# Minibinder designs against a gamma-glutamylcyclotransferase AIG2-like domain-containing protein from Eubacteriales

Target sequence: MLVKKIFVYGSLRSDMFNYNIYLNGKVKSSKKGYINGSLYHLDNKGYPAVVKGNKKILGELMELNDFEATLKELDYMENYQLDGFNNEYNRNEVDVTLLDGSIEKAYFYEYNKDAEINKDDILISIECGDWKEYISNK

Starting binder sequence: MNEELREMLEEYREKFEDLRERLREIKEELKNSEDKDEIYEEFKDTAFELIELTRDARDEFKDHFKRNGVSSEERRAVLRFLKEMQRFVKKMN

All structures and outcomes below were computed with a structural model and have not been verified by measurement.

## Helix 2 and the target's helical face

In silico, the first design, F48L/E52D in binder helix 2, lowered affinity sharply. F48 had rested against target Y22, E73 and Y76, while E52 only grazed Y76. The variant could not be placed reliably, so the effect of shortening each side chain remained unclear.

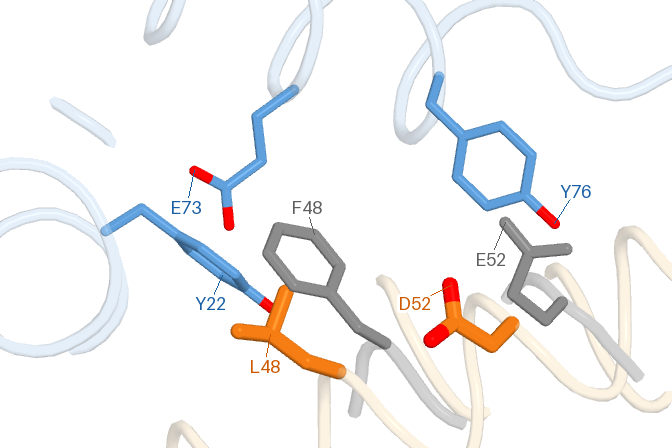
F48L/E52D near target Y22, E73 and Y76, with old side chains gray, new ones orange and target residues blue. Throughout, dashed lines are the polar contacts of just the one model drawn; only those that persist from model to model count as bonds in the text.

With F48M/R58E/K62R, the modelled interface bound about as well as the starting one, which remained the parent sequence. M48 kept the phenylalanine's partners, suggesting that a flexible hydrophobic chain could substitute there. Further along helix 2, E58 lost the hydrogen bond to the target's Q81 backbone and R62 lost touch with target D83, at little net cost.

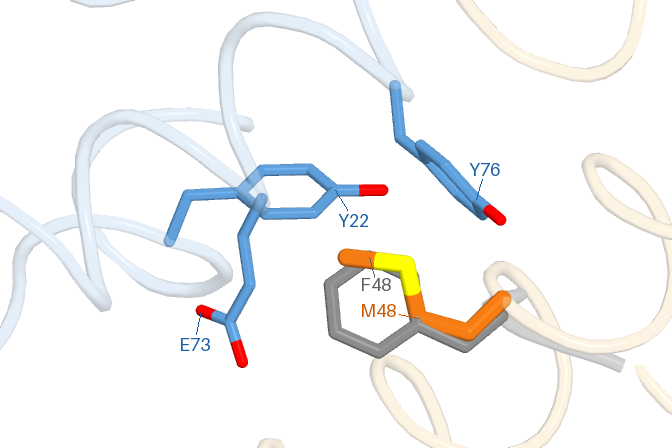
F48M beside target Y22, E73 and Y76.

The K44R/K91G variant's predicted grip was much tighter, and it became the parent sequence. R44 in helix 2 kept the salt bridge to target E73 and the contact with I21, but left Y22. Position 91 in helix 3 hardly met the target before or after. Binder I51 gained target Y22, E52 gained Y76, and R58 formed a hydrogen bond to Q81. Helix 2 may have seated better, though neither change could be credited alone.

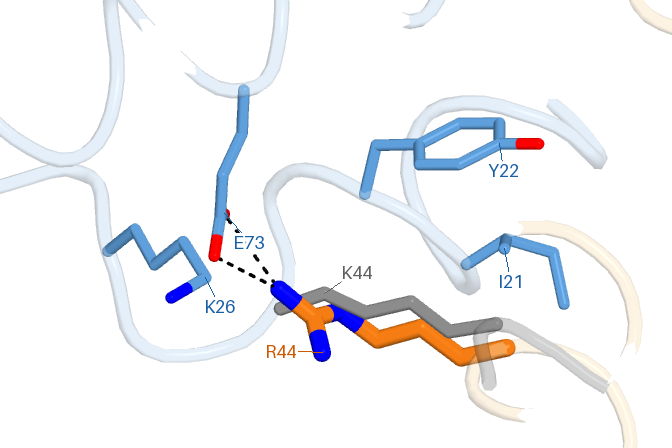
K44R among target I21, Y22, K26 and E73.

R44A/I51E greatly reduced computed affinity, leaving no dependable binding pose. Alanine could not pair with target E73, and glutamate put a charge where I51 had nestled against target Y22, Y76 and M77. Burying a carboxylate among such side chains is usually costly, so either change could have contributed.

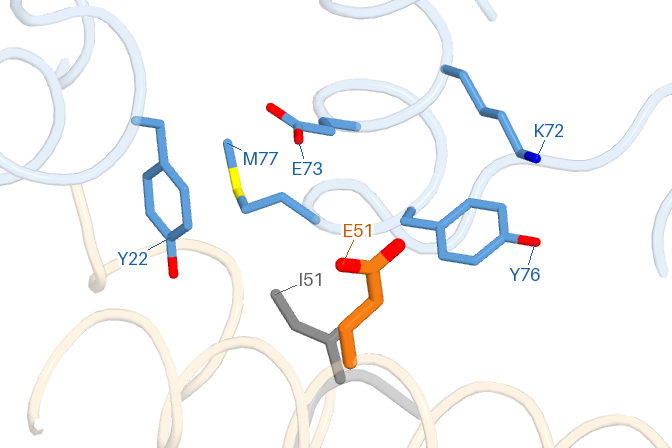
I51E laid onto the earlier design's pose, with target Y22, K72, E73, Y76 and M77.

## Helices 2 and 3 along the target's loops

For L30K/L79F, the interface was predicted to bind far worse. K30 in helix 1 still met target F17, and F79 in helix 3 added target I117 to the leucine's contacts with F85, N86 and E116. However, hydrogen bonds from binder Y40 to target N20 and binder R58 to target Q81 disappeared. The added bulk or charge may have disturbed the fit.

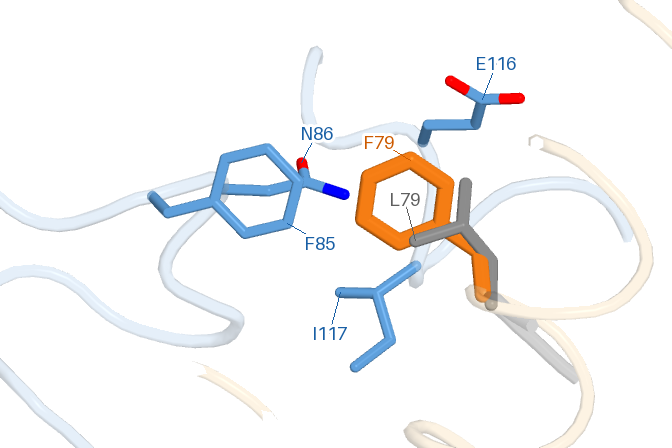
L79F beside target F85, N86, E116 and I117.

The R55Y/K83L variant's modelled hold was much looser. Y55 in helix 2 kept target Y76 and Q81 and also reached N79. L83 in helix 3 stayed against target K45 and I117 but lost the lysine's salt bridge to D121 and hydrogen bond to the I117 backbone. Both bonds need a polar tip, making their loss a plausible cause.

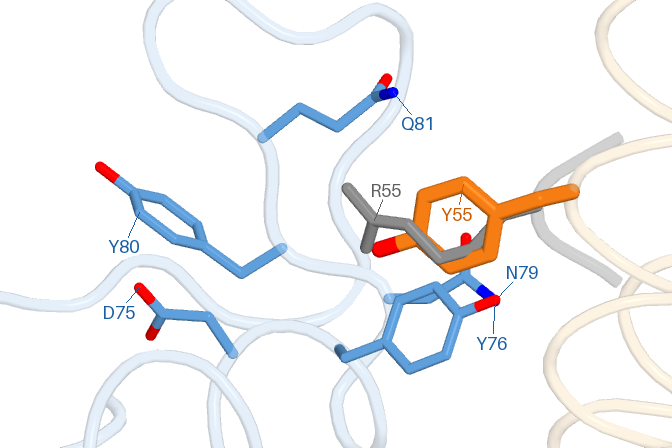
R55Y near target D75, Y76, N79, Y80 and Q81.

In silico, R58Q/Q86Y cut affinity steeply. In this parent sequence, R58 hydrogen-bonded to the backbone of target N79 and F85 and to Q81 and N87. The shorter glutamine bonded only to N79. In helix 3, Y86 exchanged a hydrogen bond to the target's M77 backbone for contacts with N79 and I117. Arginine's reach and many donors seemed well suited to this loop.

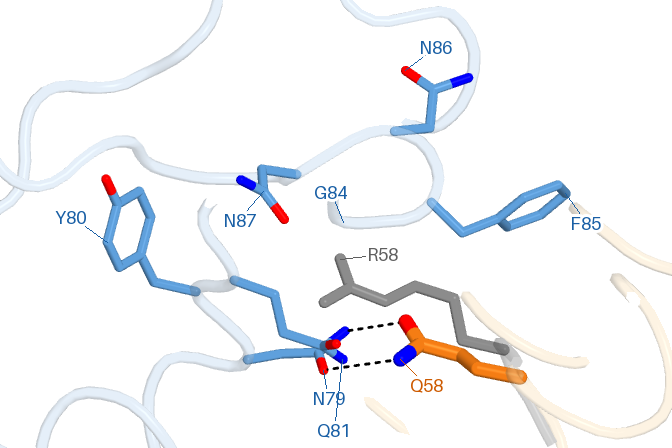
R58Q at the target loop containing N79, Q81, F85 and N87.

With F48W/L79A/Q86I, computed binding was far worse. W48 added target Y76 to Y22 and E73, but neighbouring binder R44 lost its E73 salt bridge, perhaps through crowding. A79 fell short of target F85 and N86, and I86 could not hydrogen-bond to the M77 backbone. The decline could not be assigned to one change.

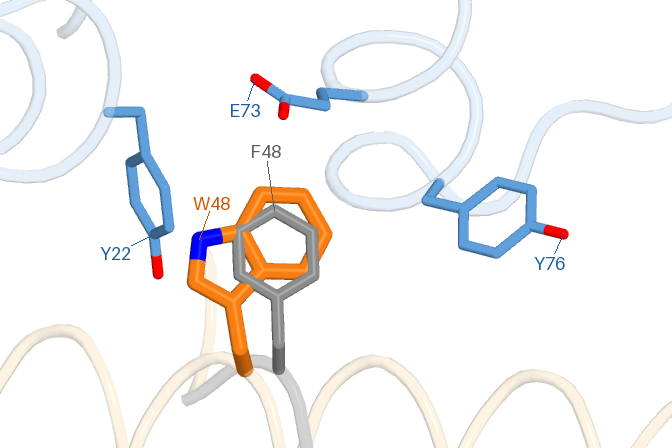
F48W against target Y22, E73 and Y76.

F65Y/L79I/L82G was predicted to grip much more loosely. Both Y65 in helix 2 and I79 in helix 3 lost target F85, and I79 also left N86, suggesting that a hydrophobic cradle around F85 had opened. Binder position 82 had little target contact either way, although glycine there may have destabilized helix 3.

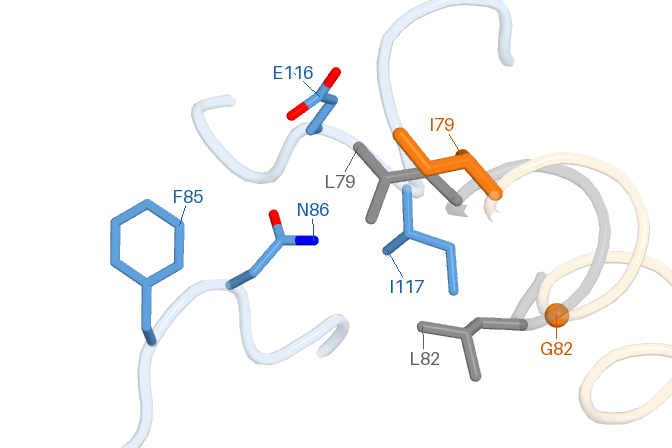
L79I/L82G near target F85, N86, E116 and I117.

## The patch around target I21 and Y22

R44M/D59S lowered modelled affinity greatly, and no convincing complex emerged. Binder D59 had only brushed target Q81, whereas R44 had touched I21 and paired with E73. Methionine offered length without charge, so the missing salt bridge was the likelier explanation, despite the positive target K26 nearby.

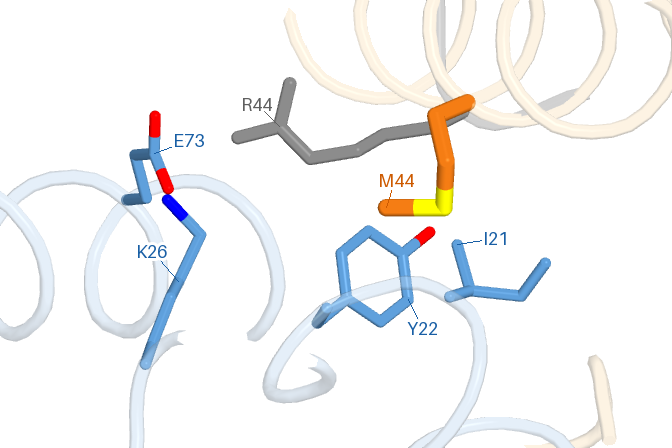
R44M laid onto the earlier design's pose, with target I21, Y22, K26 and E73.

For Y40L/I51V/E52R, all in helix 2, the predicted interface bound far worse. Y40 had covered target F17, N20 and I21 and hydrogen-bonded to N20, but leucine scarcely reached that patch. V51 lost target M77, R52 left Y76, and binder R44 turned from target E73 toward N20 and N24. The smaller side chains probably left this face underfilled.

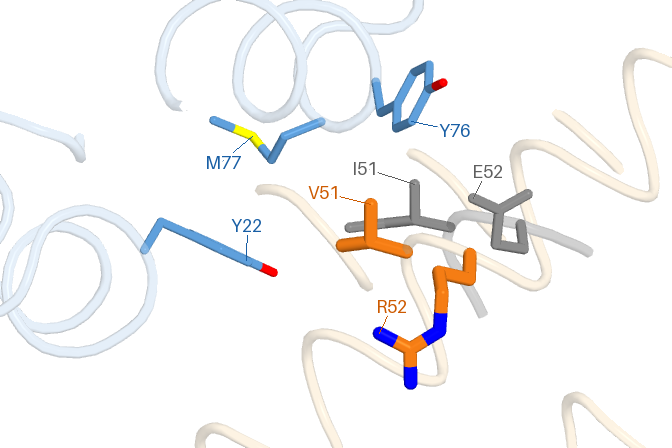
I51V/E52R near target Y22, Y76 and M77.

The Y40E/K83M variant's computed grip was much weaker, with its position on the target unresolved. Glutamate replaced the ring lying over target F17 and I21, while methionine removed the amine that had bonded to target D121 and the I117 backbone. Support was probably lost on both binder helices.

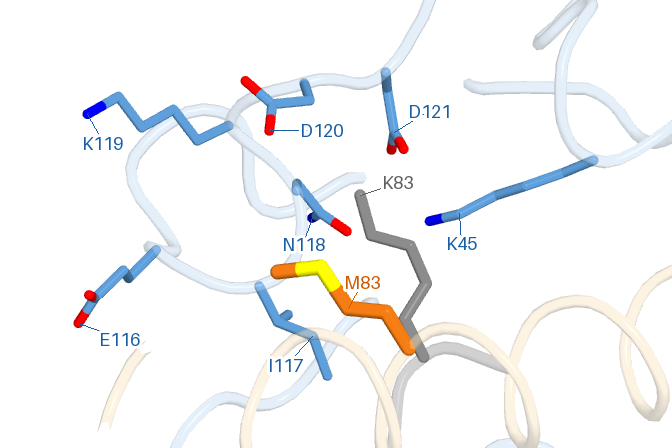
K83M laid onto the earlier design's pose, near target K45, I117 and D121.

## Around target N79 and Q81

In silico, R58S/Q86A reduced affinity severely. S58 only skimmed target Q81 and F85, losing the arginine's hydrogen bonds, and A86 could not bond to the target's M77 backbone. Since R58E had been tolerated in a combination on the starting sequence, the loss may have reflected position 86, or the richer network R58 made in this parent.

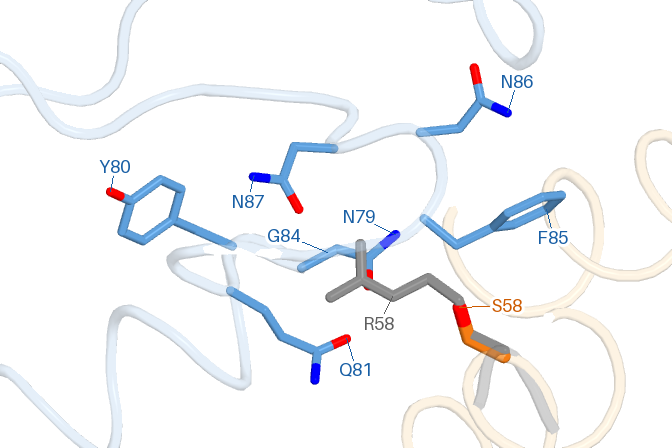
R58S facing target N79, Q81, F85 and N87.

With R55F/Q86L, the interface was predicted to bind worse, though less drastically. F55 touched target Y76, N79 and Q81, much as tyrosine had, and binder E52 again lost Y76. L86 leaned on target N79 but gave up the M77 backbone bond. An intrusive ring, the missing donor or both could have been responsible.

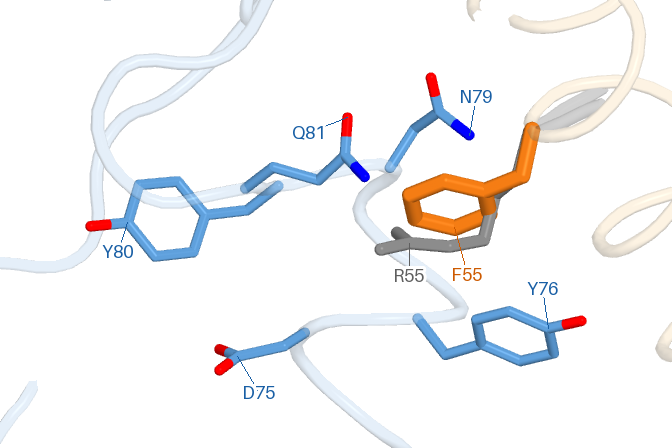
R55F near target D75, Y76, N79, Y80 and Q81.

## Near target F17 and N18

K27P/R44K/K90D loosened the modelled grip greatly and gave no trustworthy pose. Proline at binder position 27, which had touched target F17, risked kinking helix 1. K90 in helix 3 had lain against target Y47 and paired with E78, which aspartate would likely repel. Position 44 also reverted to lysine, so the causes could not be separated.

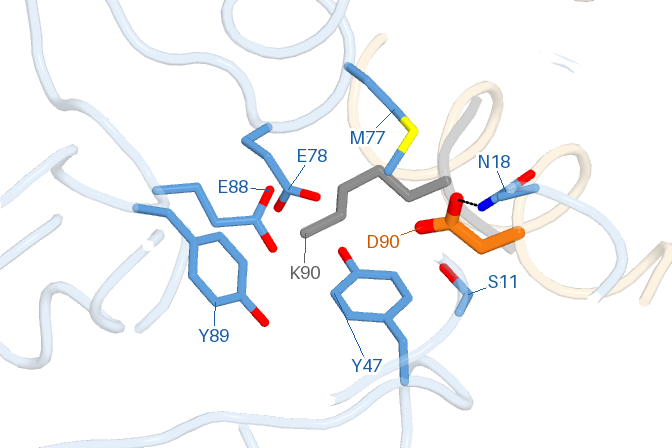
K90D near target N18, Y47, E78 and E88.

F43I/R87I/M92H raised computed affinity, and this design became the parent sequence. In the binder's terminal loop, M92 had barely reached target F17, but H92 settled against F17 and I21 and hydrogen-bonded to N18. I43 kept target I21 while leaving F17. I87 lost a bond to the target's N44 backbone but stayed against K45, without a like charge. Binder R76 also gained a salt bridge to target D120. Histidine's polar ring was an attractive explanation, though it was never tested alone.

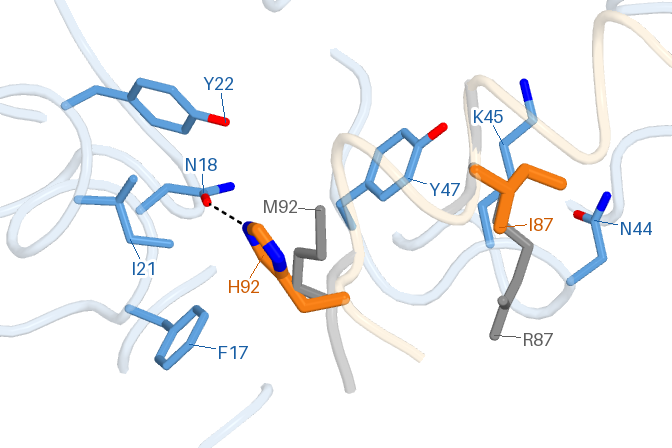
M92H/R87I near target F17, N18, I21, N44 and K45.

## The interface margins

For R55V/S72A, predicted binding was essentially unchanged, and the parent sequence was kept. V55 retained target Y76 but released Q81, while position 72 in helix 3 had no lasting target contact in either form. Binder R76 lost its salt bridge to target D120, suggesting that this bridge and a long side chain at 55 were both dispensable.

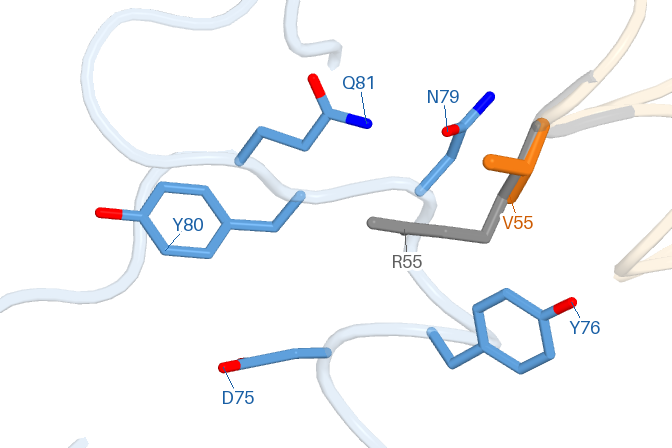
R55V near target Y76, N79 and Q81.

The K27L/R55V/R76H variant's modelled grip was about equal to the parent's, so it was not adopted. L27 in helix 1 gained target F17, V55 again kept Y76, and H76 gave up the D120 salt bridge. Binder H92 also lost target I21. These exchanges were either minor or offset one another.

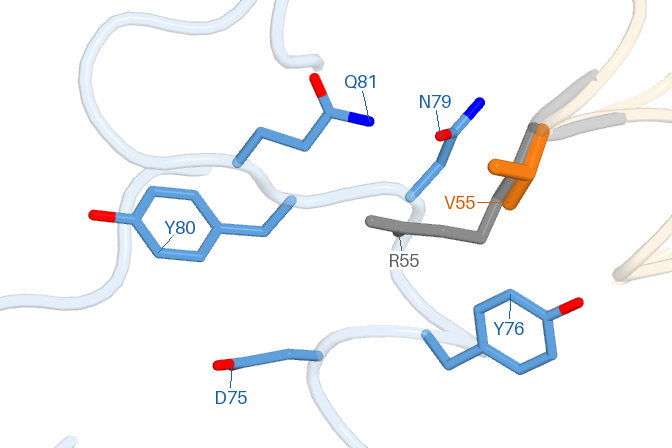
R55V, from K27L/R55V/R76H, beside target Y76 and Q81.

In silico, F48L/L82F/K83M lowered affinity sharply and shifted the binder's pose. L48 traded target Y22 and E73 for M77, and binder F82 met the target's own L82. M83 lost its bonds to target D121 and the I117 backbone, while binder I51 left target Y22 and binder R58 left N79. The new hydrophobic contacts apparently did not make up for these losses.

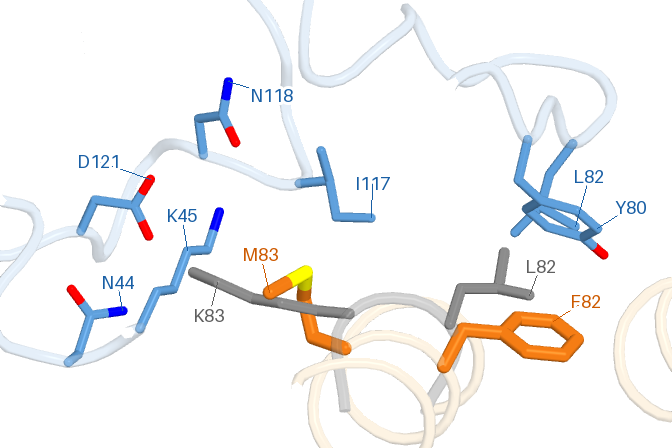
K83M/L82F near target K45, L82, I117 and D121.

## What the target favors

The best design carried F43I/K44R/R87I/K91G/M92H. It had a confidently modelled interface and was predicted to bind far better than the start.

Final binder sequence: MNEELREMLEEYREKFEDLRERLREIKEELKNSEDKDEIYEEIRDTAFELIELTRDARDEFKDHFKRNGVSSEERRAVLRFLKEMQIFVKGHN

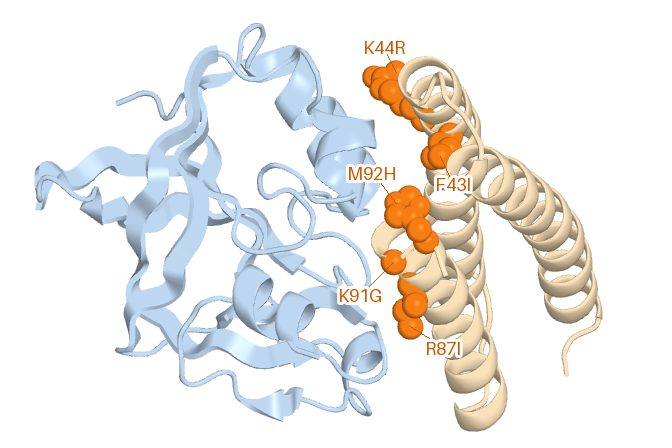
The final complex, with the target pale blue, the binder pale orange and side chains that differ from the start as orange spheres.

Because changes came in groups, the preferences at single positions remained inferences. The predictions favored well-fitted hydrophobic side chains on the binder: Y40 and H92 over target F17 and I21, with hydrogen bonds to N20 and N18 respectively; phenylalanine or perhaps methionine at 48 beside target Y22; I51 against target Y76 and M77; and F65 and L79 around target F85.

They also favored positive side chains opposite the target's acids, with binder R44 at E73, K83 at D121 and K90 at E78. Binder R58 and Q86 supplied hydrogen bonds to the target backbone around M77 to F85. Binder positions 55, 72 and 76 appeared more tolerant, although designs with an aromatic ring at 55 fared worse.

The predictions argued against acids at binder positions 40, 51 and 90, removing the charge at 44 or 83, replacing Q86, and altering the size or branching of L79. Extra contacts were not enough when the polar anchors were lost.